Side-chain substitutions in a minibinder against Endonuclease V

The target was Endonuclease V from Roseiflexus sp., possibly a single domain of it.

Target sequence: MDQSFDQPWPTSLAEARAIQQHIRTRIITHDAHGPIRTVAGVDTGYSGDSALAAVVVLAFPSLEVLDYAVARRQIDFPYVPGYLSFREAPAVLDALASLRIAPDLLICDGHGLAHPRRCGIASHLGVLTDLPSIGCAKSLLVGTHEPPPDVRGAWTPLHDQGEVVGAALRTRPGVRPVYVSIGHRVALETAIRFVMACVTRYRLPETTRAADALASHGRIPR

Starting minibinder: MSEKERIERRIRAVFKPLFREVKELEKEFKRRGILTPRVQELLEELAYTGWKIKEALLREVRRAR

This is the structural model for those sequences.
Amino acid sequence: MDQSFDQPWPTSLAEARAIQQHIRTRIITHDAHGPIRTVAGVDTGYSGDSALAAVVVLAFPSLEVLDYAVARRQIDFPYVPGYLSFREAPAVLDALASLRIAPDLLICDGHGLAHPRRCGIASHLGVLTDLPSIGCAKSLLVGTHEPPPDVRGAWTPLHDQGEVVGAALRTRPGVRPVYVSIGHRVALETAIRFVMACVTRYRLPETTRAADALASHGRIPR
Amino acid sequence: MSEKERIERRIRAVFKPLFREVKELEKEFKRRGILTPRVQELLEELAYTGWKIKEALLREVRRAR
């Protein structure tokens, strides 16, 4: 059965952890995706007690904007590190459902496997939607790493509790690394290549930049 | 600012330091090597319960005349 994710959102931390454990068992950590012709950046902002999700679909690899959506939802879960997906995912799912062009891959501003229960927003969304997904976070949540060389595309593995959960990736010389992790259906080295294919002249990939601009300012970068 | 908005702001001001201090305690316990799974769970439950109470108070204010 489909003890699939059809329950209401959690009303306790214990229920939230149970959901995360269930999702963890469904994560596919090897390449199991079709051709990638579109990639979506996913970001969430806040206004009062509401989450504002922004999703921007880019052509891949040209990075031309093809579609976008926003959705607003009341936040029904507190800010507790390691549980942020419960604040954001409902609005993101609404935004994804309203797109005219379905993305082949999600690149989320946040973590995938690089998470205390291996269920960051990228993995959570990836399993719920069954879309290939990647976490590309600005800061570390769990684990340790050696500094990556100061060369574009260099990376070092991110270790947590004896396990590789992601990578510290140098997207360009002179910037702090970003933290890439598997979400769903994409192996780590493949995820790194996809992120780098979305990086232009900035620290952050164009997917993250476009989604942030939409979430923060209501603009789609050209 | 309306009277309801003033009361809501006061309620949020009660809980904002709680959430901040829970985060700071987590950092301190980790730095000292005493952030056990049990201690972490207690800090998370404190933040969660505080949030639920804050939201309940805000709902009551919104219902009031």

All structures were computed, and effects on binding were inferred from those modelled complexes rather than measured.

Step 1 put arginine in place of Glu55 and asparagine in place of Arg62, on the binder's second helix. The starting design, which served as the reference, had no reliable placement on the target, so its residues had no assignable contacts. Predicted binding was essentially unchanged. The variant could not be placed reliably either, and it was set aside.

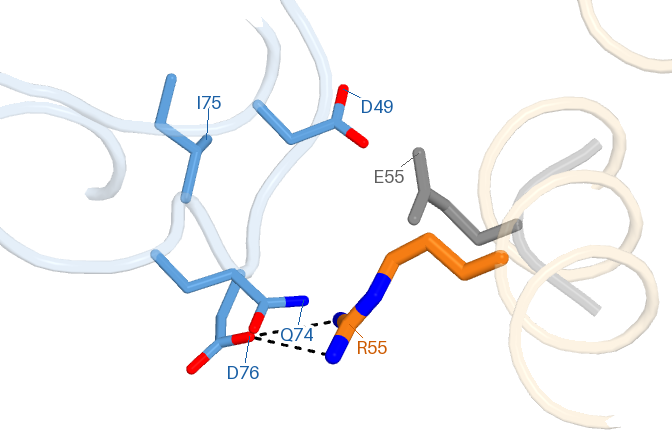
Arginine (orange) in place of binder Glu55 (gray), with target Asp49, Gln74, Ile75 and Asp76 in blue. These views use one predicted model apiece and draw its polar contacts as dashes; a bond that most other predictions lack is treated as absent in the text.

Step 2 tried tryptophan in place of Tyr48, another second-helix residue without defined contacts. Predicted binding was reduced, and the substitution was dropped. With the binder's position still uncertain, no contact explained the loss.

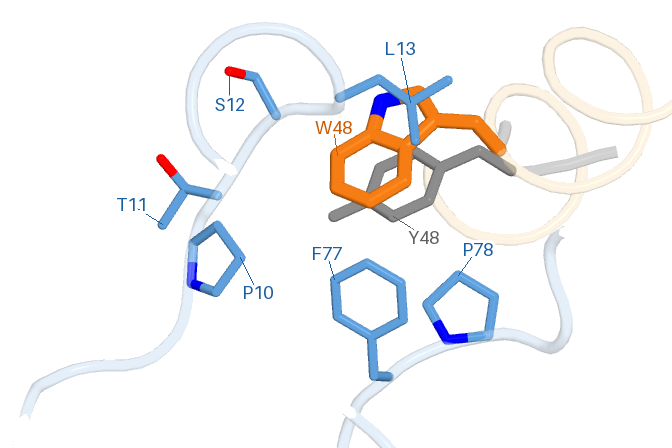
Tryptophan in place of binder Tyr48, with target Pro10 to Leu13, Phe77 and Pro78.

Step 3 gave the starting binder leucine in place of Lys23, on the first helix, and valine in place of Trp51, on the second. The pair was predicted to impair binding and was not kept. A charge and a large ring had both gone, but the model was too uncertain to show which mattered.

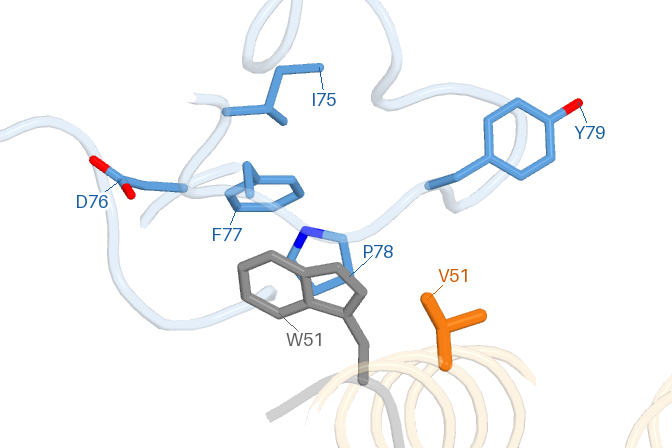
Valine in place of binder Trp51, with target Ile75 to Tyr79.

Step 4 changed the same binder positions, with tyrosine in place of Lys23 and methionine in place of Trp51. Predicted binding stayed about level, so the reference stood. Neither the new ring nor the flexible, sulfur-containing chain could be assigned a partner.

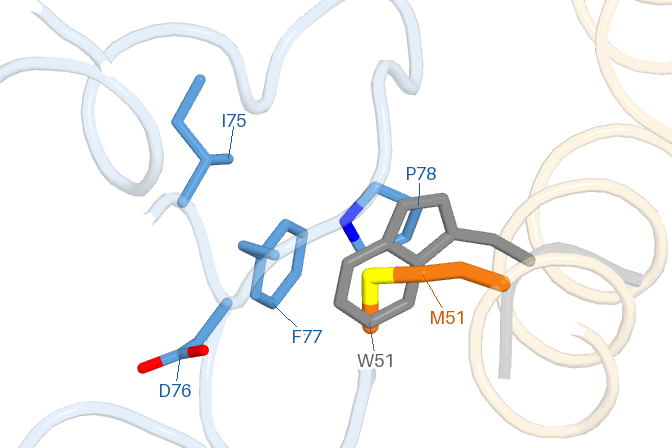
Methionine in place of binder Trp51, with target Ile75 to Pro78.

Step 5 combined phenylalanine in place of binder Lys23 with methionine in place of Trp51. Predicted binding fell, and the pair was discarded. Only a hydroxyl group at position 23 separated this variant from the previous one, but without a trustworthy placement its role remained unexplained.

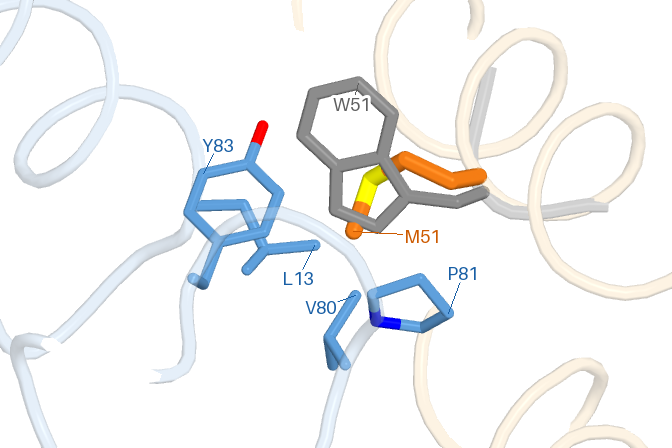
Methionine in place of binder Trp51, with the old binder laid onto the new pose, and target Leu13, Val80, Pro81 and Tyr83.

Step 6 put tyrosine in place of both Arg12 and Lys23, first-helix residues with no established partners. Predicted binding was about the same. Trading positive charges for aromatic rings left the binding mode unresolved, and the starting design remained the reference.

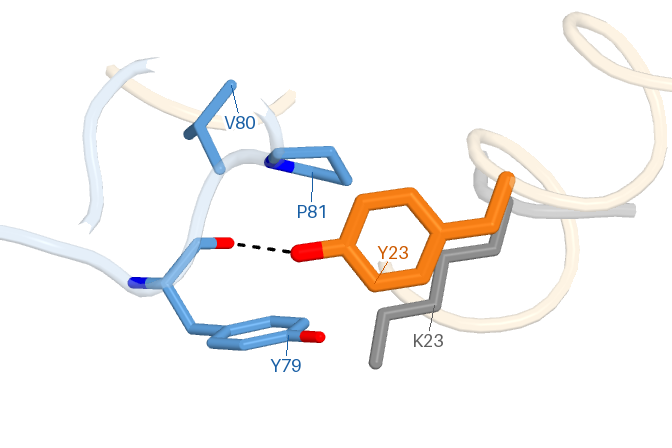
Tyrosine in place of binder Lys23, with target Tyr79, Val80 and Pro81.

Step 7 introduced isoleucine in place of Ala47 and tryptophan in place of Tyr48, neighbors on the second helix whose contacts were undefined. Predicted binding was improved, and this design became the reference. The binder now had a credible placement: its Ile47 rested against target Val80, and its Trp48 lay across target Thr11, Ser12, Leu13, Phe77 and Pro78. A branched hydrocarbon and a broad ring plausibly suited this largely nonpolar patch. Since tryptophan alone had been unfavorable, isoleucine evidently mattered, though whether it would have sufficed alone was untested.

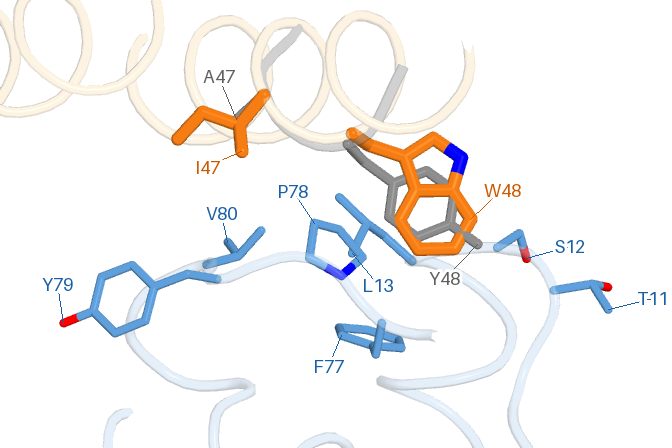
Isoleucine and tryptophan in place of binder Ala47 and Tyr48, with target Thr11 to Leu13 and Phe77 to Val80.

Step 8 tried phenylalanine in place of binder Trp48, which spanned target Thr11 to Leu13, Phe77 and Pro78. Predicted binding was largely unchanged, and tryptophan stayed. The smaller ring reached the same residues, apparently preserving enough packing, while binder Lys52 gained a hydrogen bond to the backbone of target Thr11.

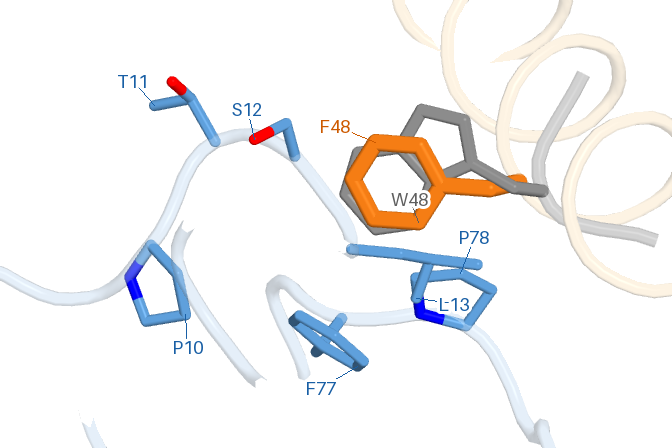
Phenylalanine in place of binder Trp48, with target Pro10 to Leu13, Phe77 and Pro78.

Step 9 put tyrosine in place of binder Ile47, which leaned on target Val80. The substitution was predicted to impair binding severely and was rejected. The binder lost its defined placement. A long, rigid ring with a polar tip may have fitted poorly where compact isoleucine had sat.

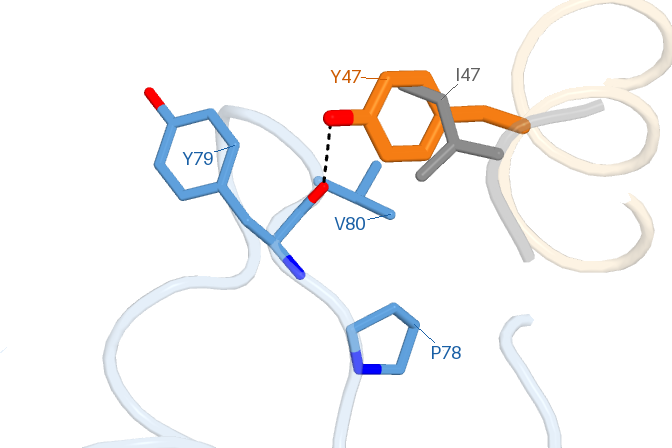
Tyrosine in place of binder Ile47, with target Pro78, Tyr79 and Val80.

Step 10 gave the binder tryptophan in place of Lys23, which touched target Tyr79, and glutamine in place of Trp48, which covered the patch around target Leu13 and Phe77. Predicted binding was greatly reduced, and neither substitution was kept. No dependable placement remained. Polar glutamine was probably a poor match for that patch, although the bulk added at position 23 could also have contributed.

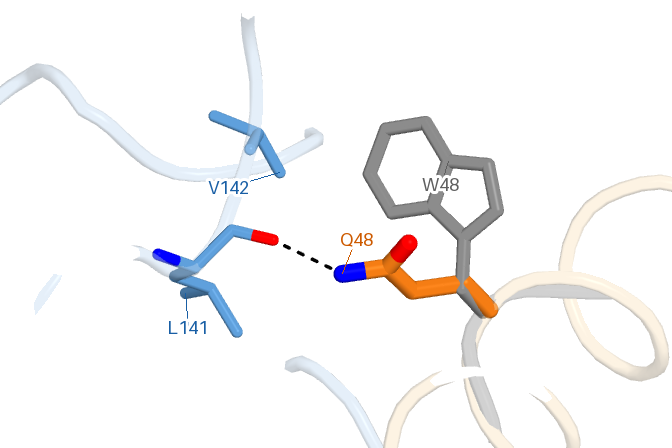
Glutamine in place of binder Trp48, with the old binder laid onto the new pose, and target Leu141 and Val142.

Step 11 put methionine in place of binder Glu45, which only grazed target Leu13, and serine in place of binder Trp48, which lay against Leu13 and its surroundings. Predicted binding dropped sharply, leaving the reference as it was. The binder's position again became uncertain. Small, polar serine likely left the nonpolar patch uncovered, but its effect was not separated from that of methionine.

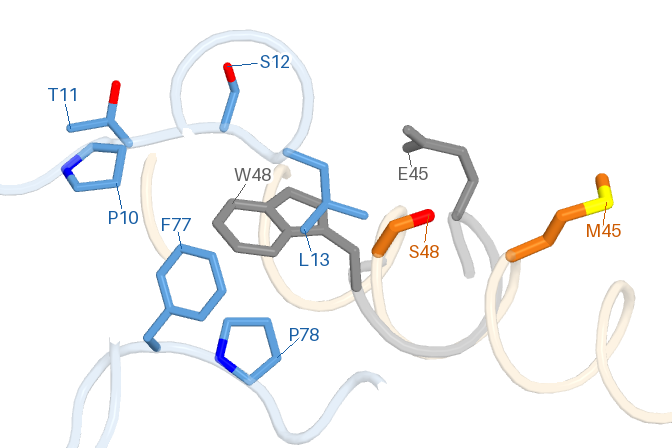
Methionine and serine in place of binder Glu45 and Trp48, with target Pro10 to Leu13, Phe77 and Pro78.

Step 12 tested phenylalanine in place of binder Trp51, which sat against target Asp76, Phe77 and Pro78. Predicted binding hardly moved, and tryptophan was retained. Phenylalanine kept those partners, suggesting that a smaller ring was enough. Binder Ile47 also reached target Pro78, a gain perhaps offset by binder Glu55 approaching the similarly negative target Asp76.

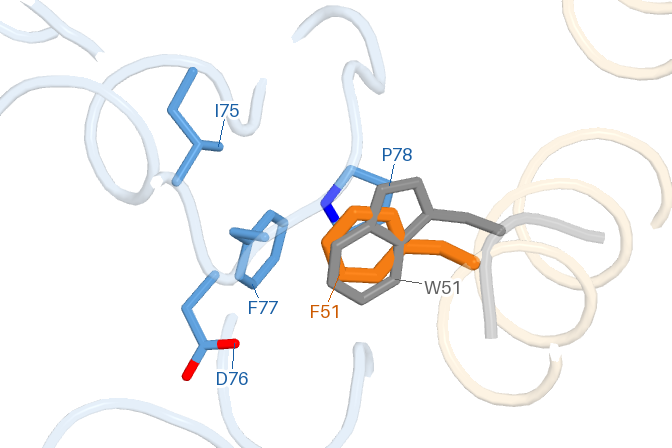
Phenylalanine in place of binder Trp51, with target Ile75 to Pro78.

Step 13 gave the binder methionine in place of Lys23, which contacted target Tyr79, and asparagine in place of Glu45, which brushed target Leu13. Predicted binding was reduced, and the pair was dropped. Methionine touched target Tyr79, Val80 and Pro81, while asparagine found no lasting partner. Binder Glu44 left target Val80 for Leu13 and a salt bridge with target Arg17, and binder Ile47 also met Leu13. These new contacts did not explain the loss, though they suggested that the binder had shifted.

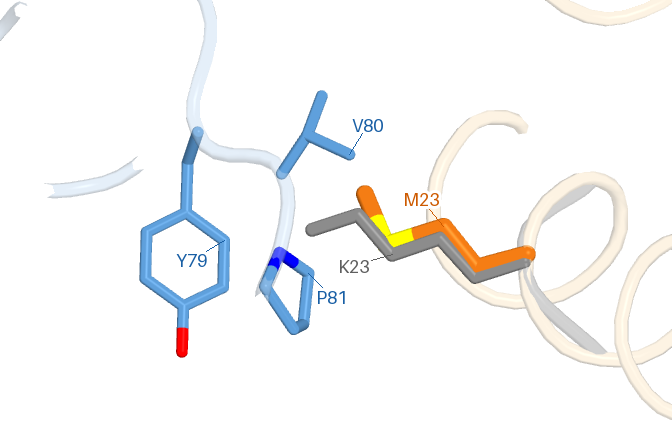
Methionine in place of binder Lys23, with the old binder laid onto the new pose, and target Tyr79, Val80 and Pro81.

Step 14 put arginine in place of Glu41, a residue of the binder's second helix with no consistent target contact. Predicted binding was slightly improved, and the substitution joined the reference. The new side chain lay against target Arg17, bringing positive charges together. Arginines can pack through their flat ends and hydrocarbon stems, which may have narrowly outweighed the repulsion.

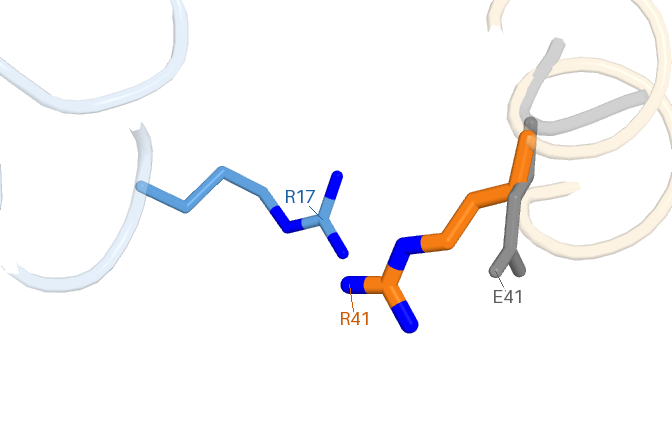
Arginine in place of binder Glu41, with target Arg17.

Step 15 paired arginine in place of binder Glu26, which lightly touched target Pro81 from the first helix, with isoleucine in place of Leu43, on the second helix and without a regular target partner. Predicted binding was about unchanged, so neither was adopted. Arginine settled against Pro81, isoleucine remained unengaged, and binder Lys30 formed a hydrogen bond to the backbone of target Leu141. These additions apparently contributed little.

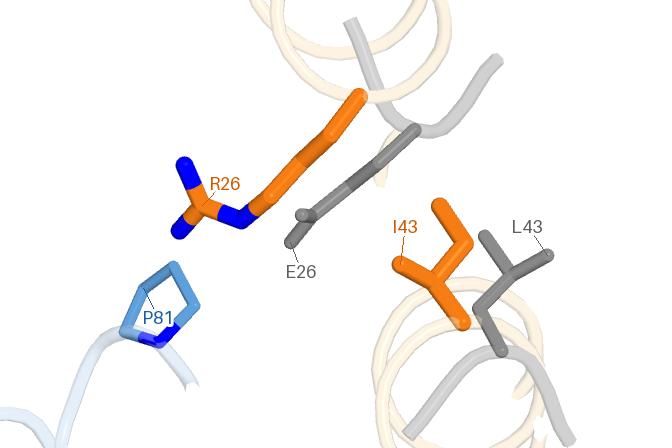
Arginine and isoleucine in place of binder Glu26 and Leu43, with target Pro81.

Step 16 introduced alanine in place of Ile7, on the binder's first helix, and glutamate in place of Pro37, early in the second. Neither old residue touched the target consistently. The pair was predicted to improve binding and was carried into the reference. The new residues had no stable target contacts either, so direct interactions offered no explanation. An effect on the binder's own shape or charge was possible, but neither substitution could be credited individually.

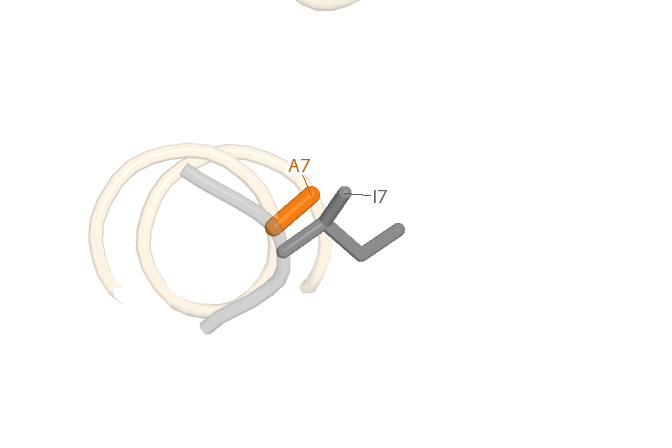
Alanine in place of binder Ile7, with no target residue near enough to be drawn.

Step 17 gave the binder methionine in place of Trp48 and phenylalanine in place of Trp51. Both tryptophans touched target Phe77 and Pro78, with the former also covering Thr11 to Leu13 and the latter Asp76. Predicted binding was roughly unchanged, and the reference stood. The new residues kept those partners except target Thr11, whose backbone accepted a hydrogen bond from binder Lys52. Long, nonpolar methionine thus seemed able to stand in for a ring here.

Other shifts may have balanced out. Binder Ile47 reached target Pro78, and binder Arg41 no longer lay near target Arg117. Against this, binder Glu55 approached target Asp76, binder Lys23 left target Tyr79, and binder Glu44 lost its hydrogen bond to target Tyr83.

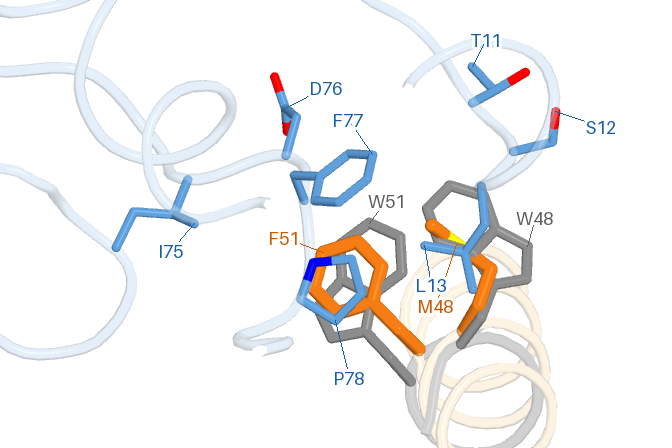
Methionine and phenylalanine in place of binder Trp48 and Trp51, with target Thr11 to Leu13 and Ile75 to Pro78.

Step 18 tried serine in place of binder Arg12, which formed a salt bridge with target Asp49. Predicted binding held steady, and arginine was retained. Serine had no lasting target contact, but salt bridges appeared between binder Arg62 and target Asp49, and between binder Glu44 and target Arg17. These may have compensated for the lost pairing.

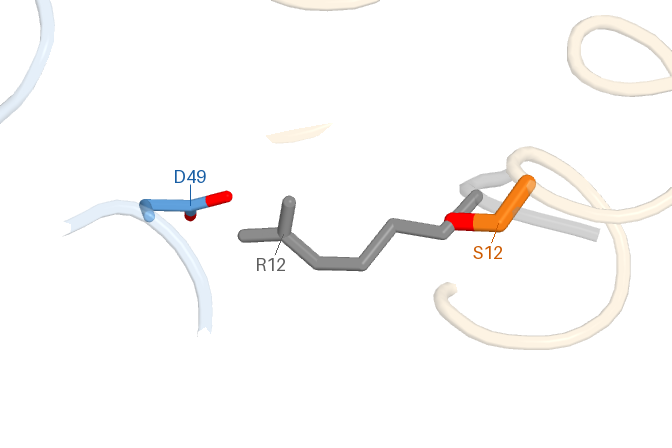
Serine in place of binder Arg12, with target Asp49.

Step 19 revisited phenylalanine in place of Trp48, now in a binder carrying Ala7, Glu37 and Arg41. The tryptophan still covered target Thr11 to Leu13, Phe77 and Pro78. Predicted binding was reduced, and the substitution was rejected. Phenylalanine kept the same partners and binder Glu45 gained target Leu13, but binder Lys23 lost target Tyr79, and binder Glu44 lost both packing and hydrogen bonding with target Tyr83. Because this exchange had been neutral in step 8, its cost probably depended on the surrounding interface.

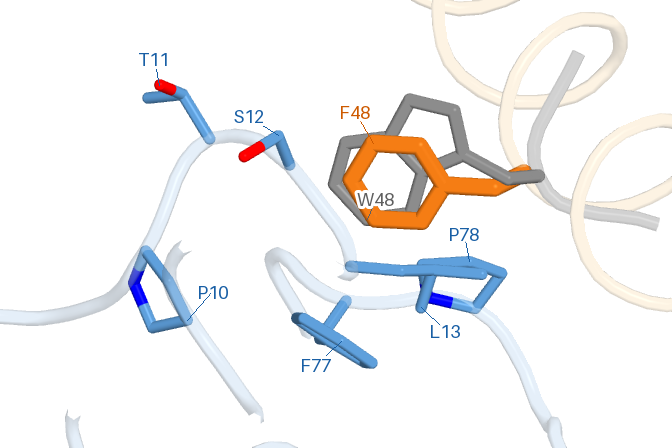
Phenylalanine in place of binder Trp48, shown with target Pro10 to Leu13, Phe77 and Pro78.

The best design overall came from step 16 and carried Ala7, Glu37, Arg41, Ile47 and Trp48. Its predicted binding was greatly improved over the start, although confidence in the modelled interface was only moderate.

Final minibinder: MSEKERAERRIRAVFKPLFREVKELEKEFKRRGILTERVQRLLEELIWTGWKIKEALLREVRRAR

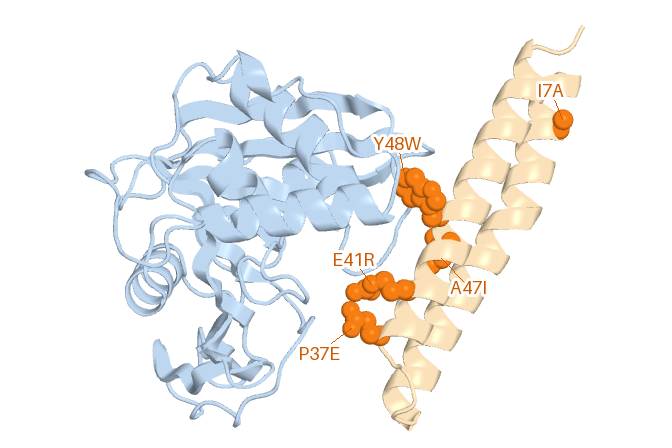
The whole final complex, with the target pale blue, the binder pale orange and side chains that differ from the start as orange spheres.

The predictions favored a nonpolar face on the binder's second helix, laid against target Leu13 and the loop containing Phe77, Pro78 and Val80. Binder position 47 did best with compact, branched isoleucine. Position 48 favored a large nonpolar side chain: tryptophan was the most dependable once Ile47 was present, while phenylalanine and methionine matched it in particular settings. Position 51 accepted either tryptophan or phenylalanine against target Asp76 to Pro78.

Around this core, binder Glu44 contacted target Val80 and hydrogen-bonded to Tyr83, binder Lys23 rested on target Tyr79, and binder Arg12 made a replaceable salt bridge with target Asp49. Arginine was slightly preferred at binder position 41 despite nearby target Arg17 and Arg117, and binder Ala7 and Glu37 were favored as a pair without lasting target contact. The predictions argued against tyrosine at position 47 and, on evidence from paired substitutions, against glutamine or serine at 48. They also gave little reason to pursue extra peripheral contacts for their own sake.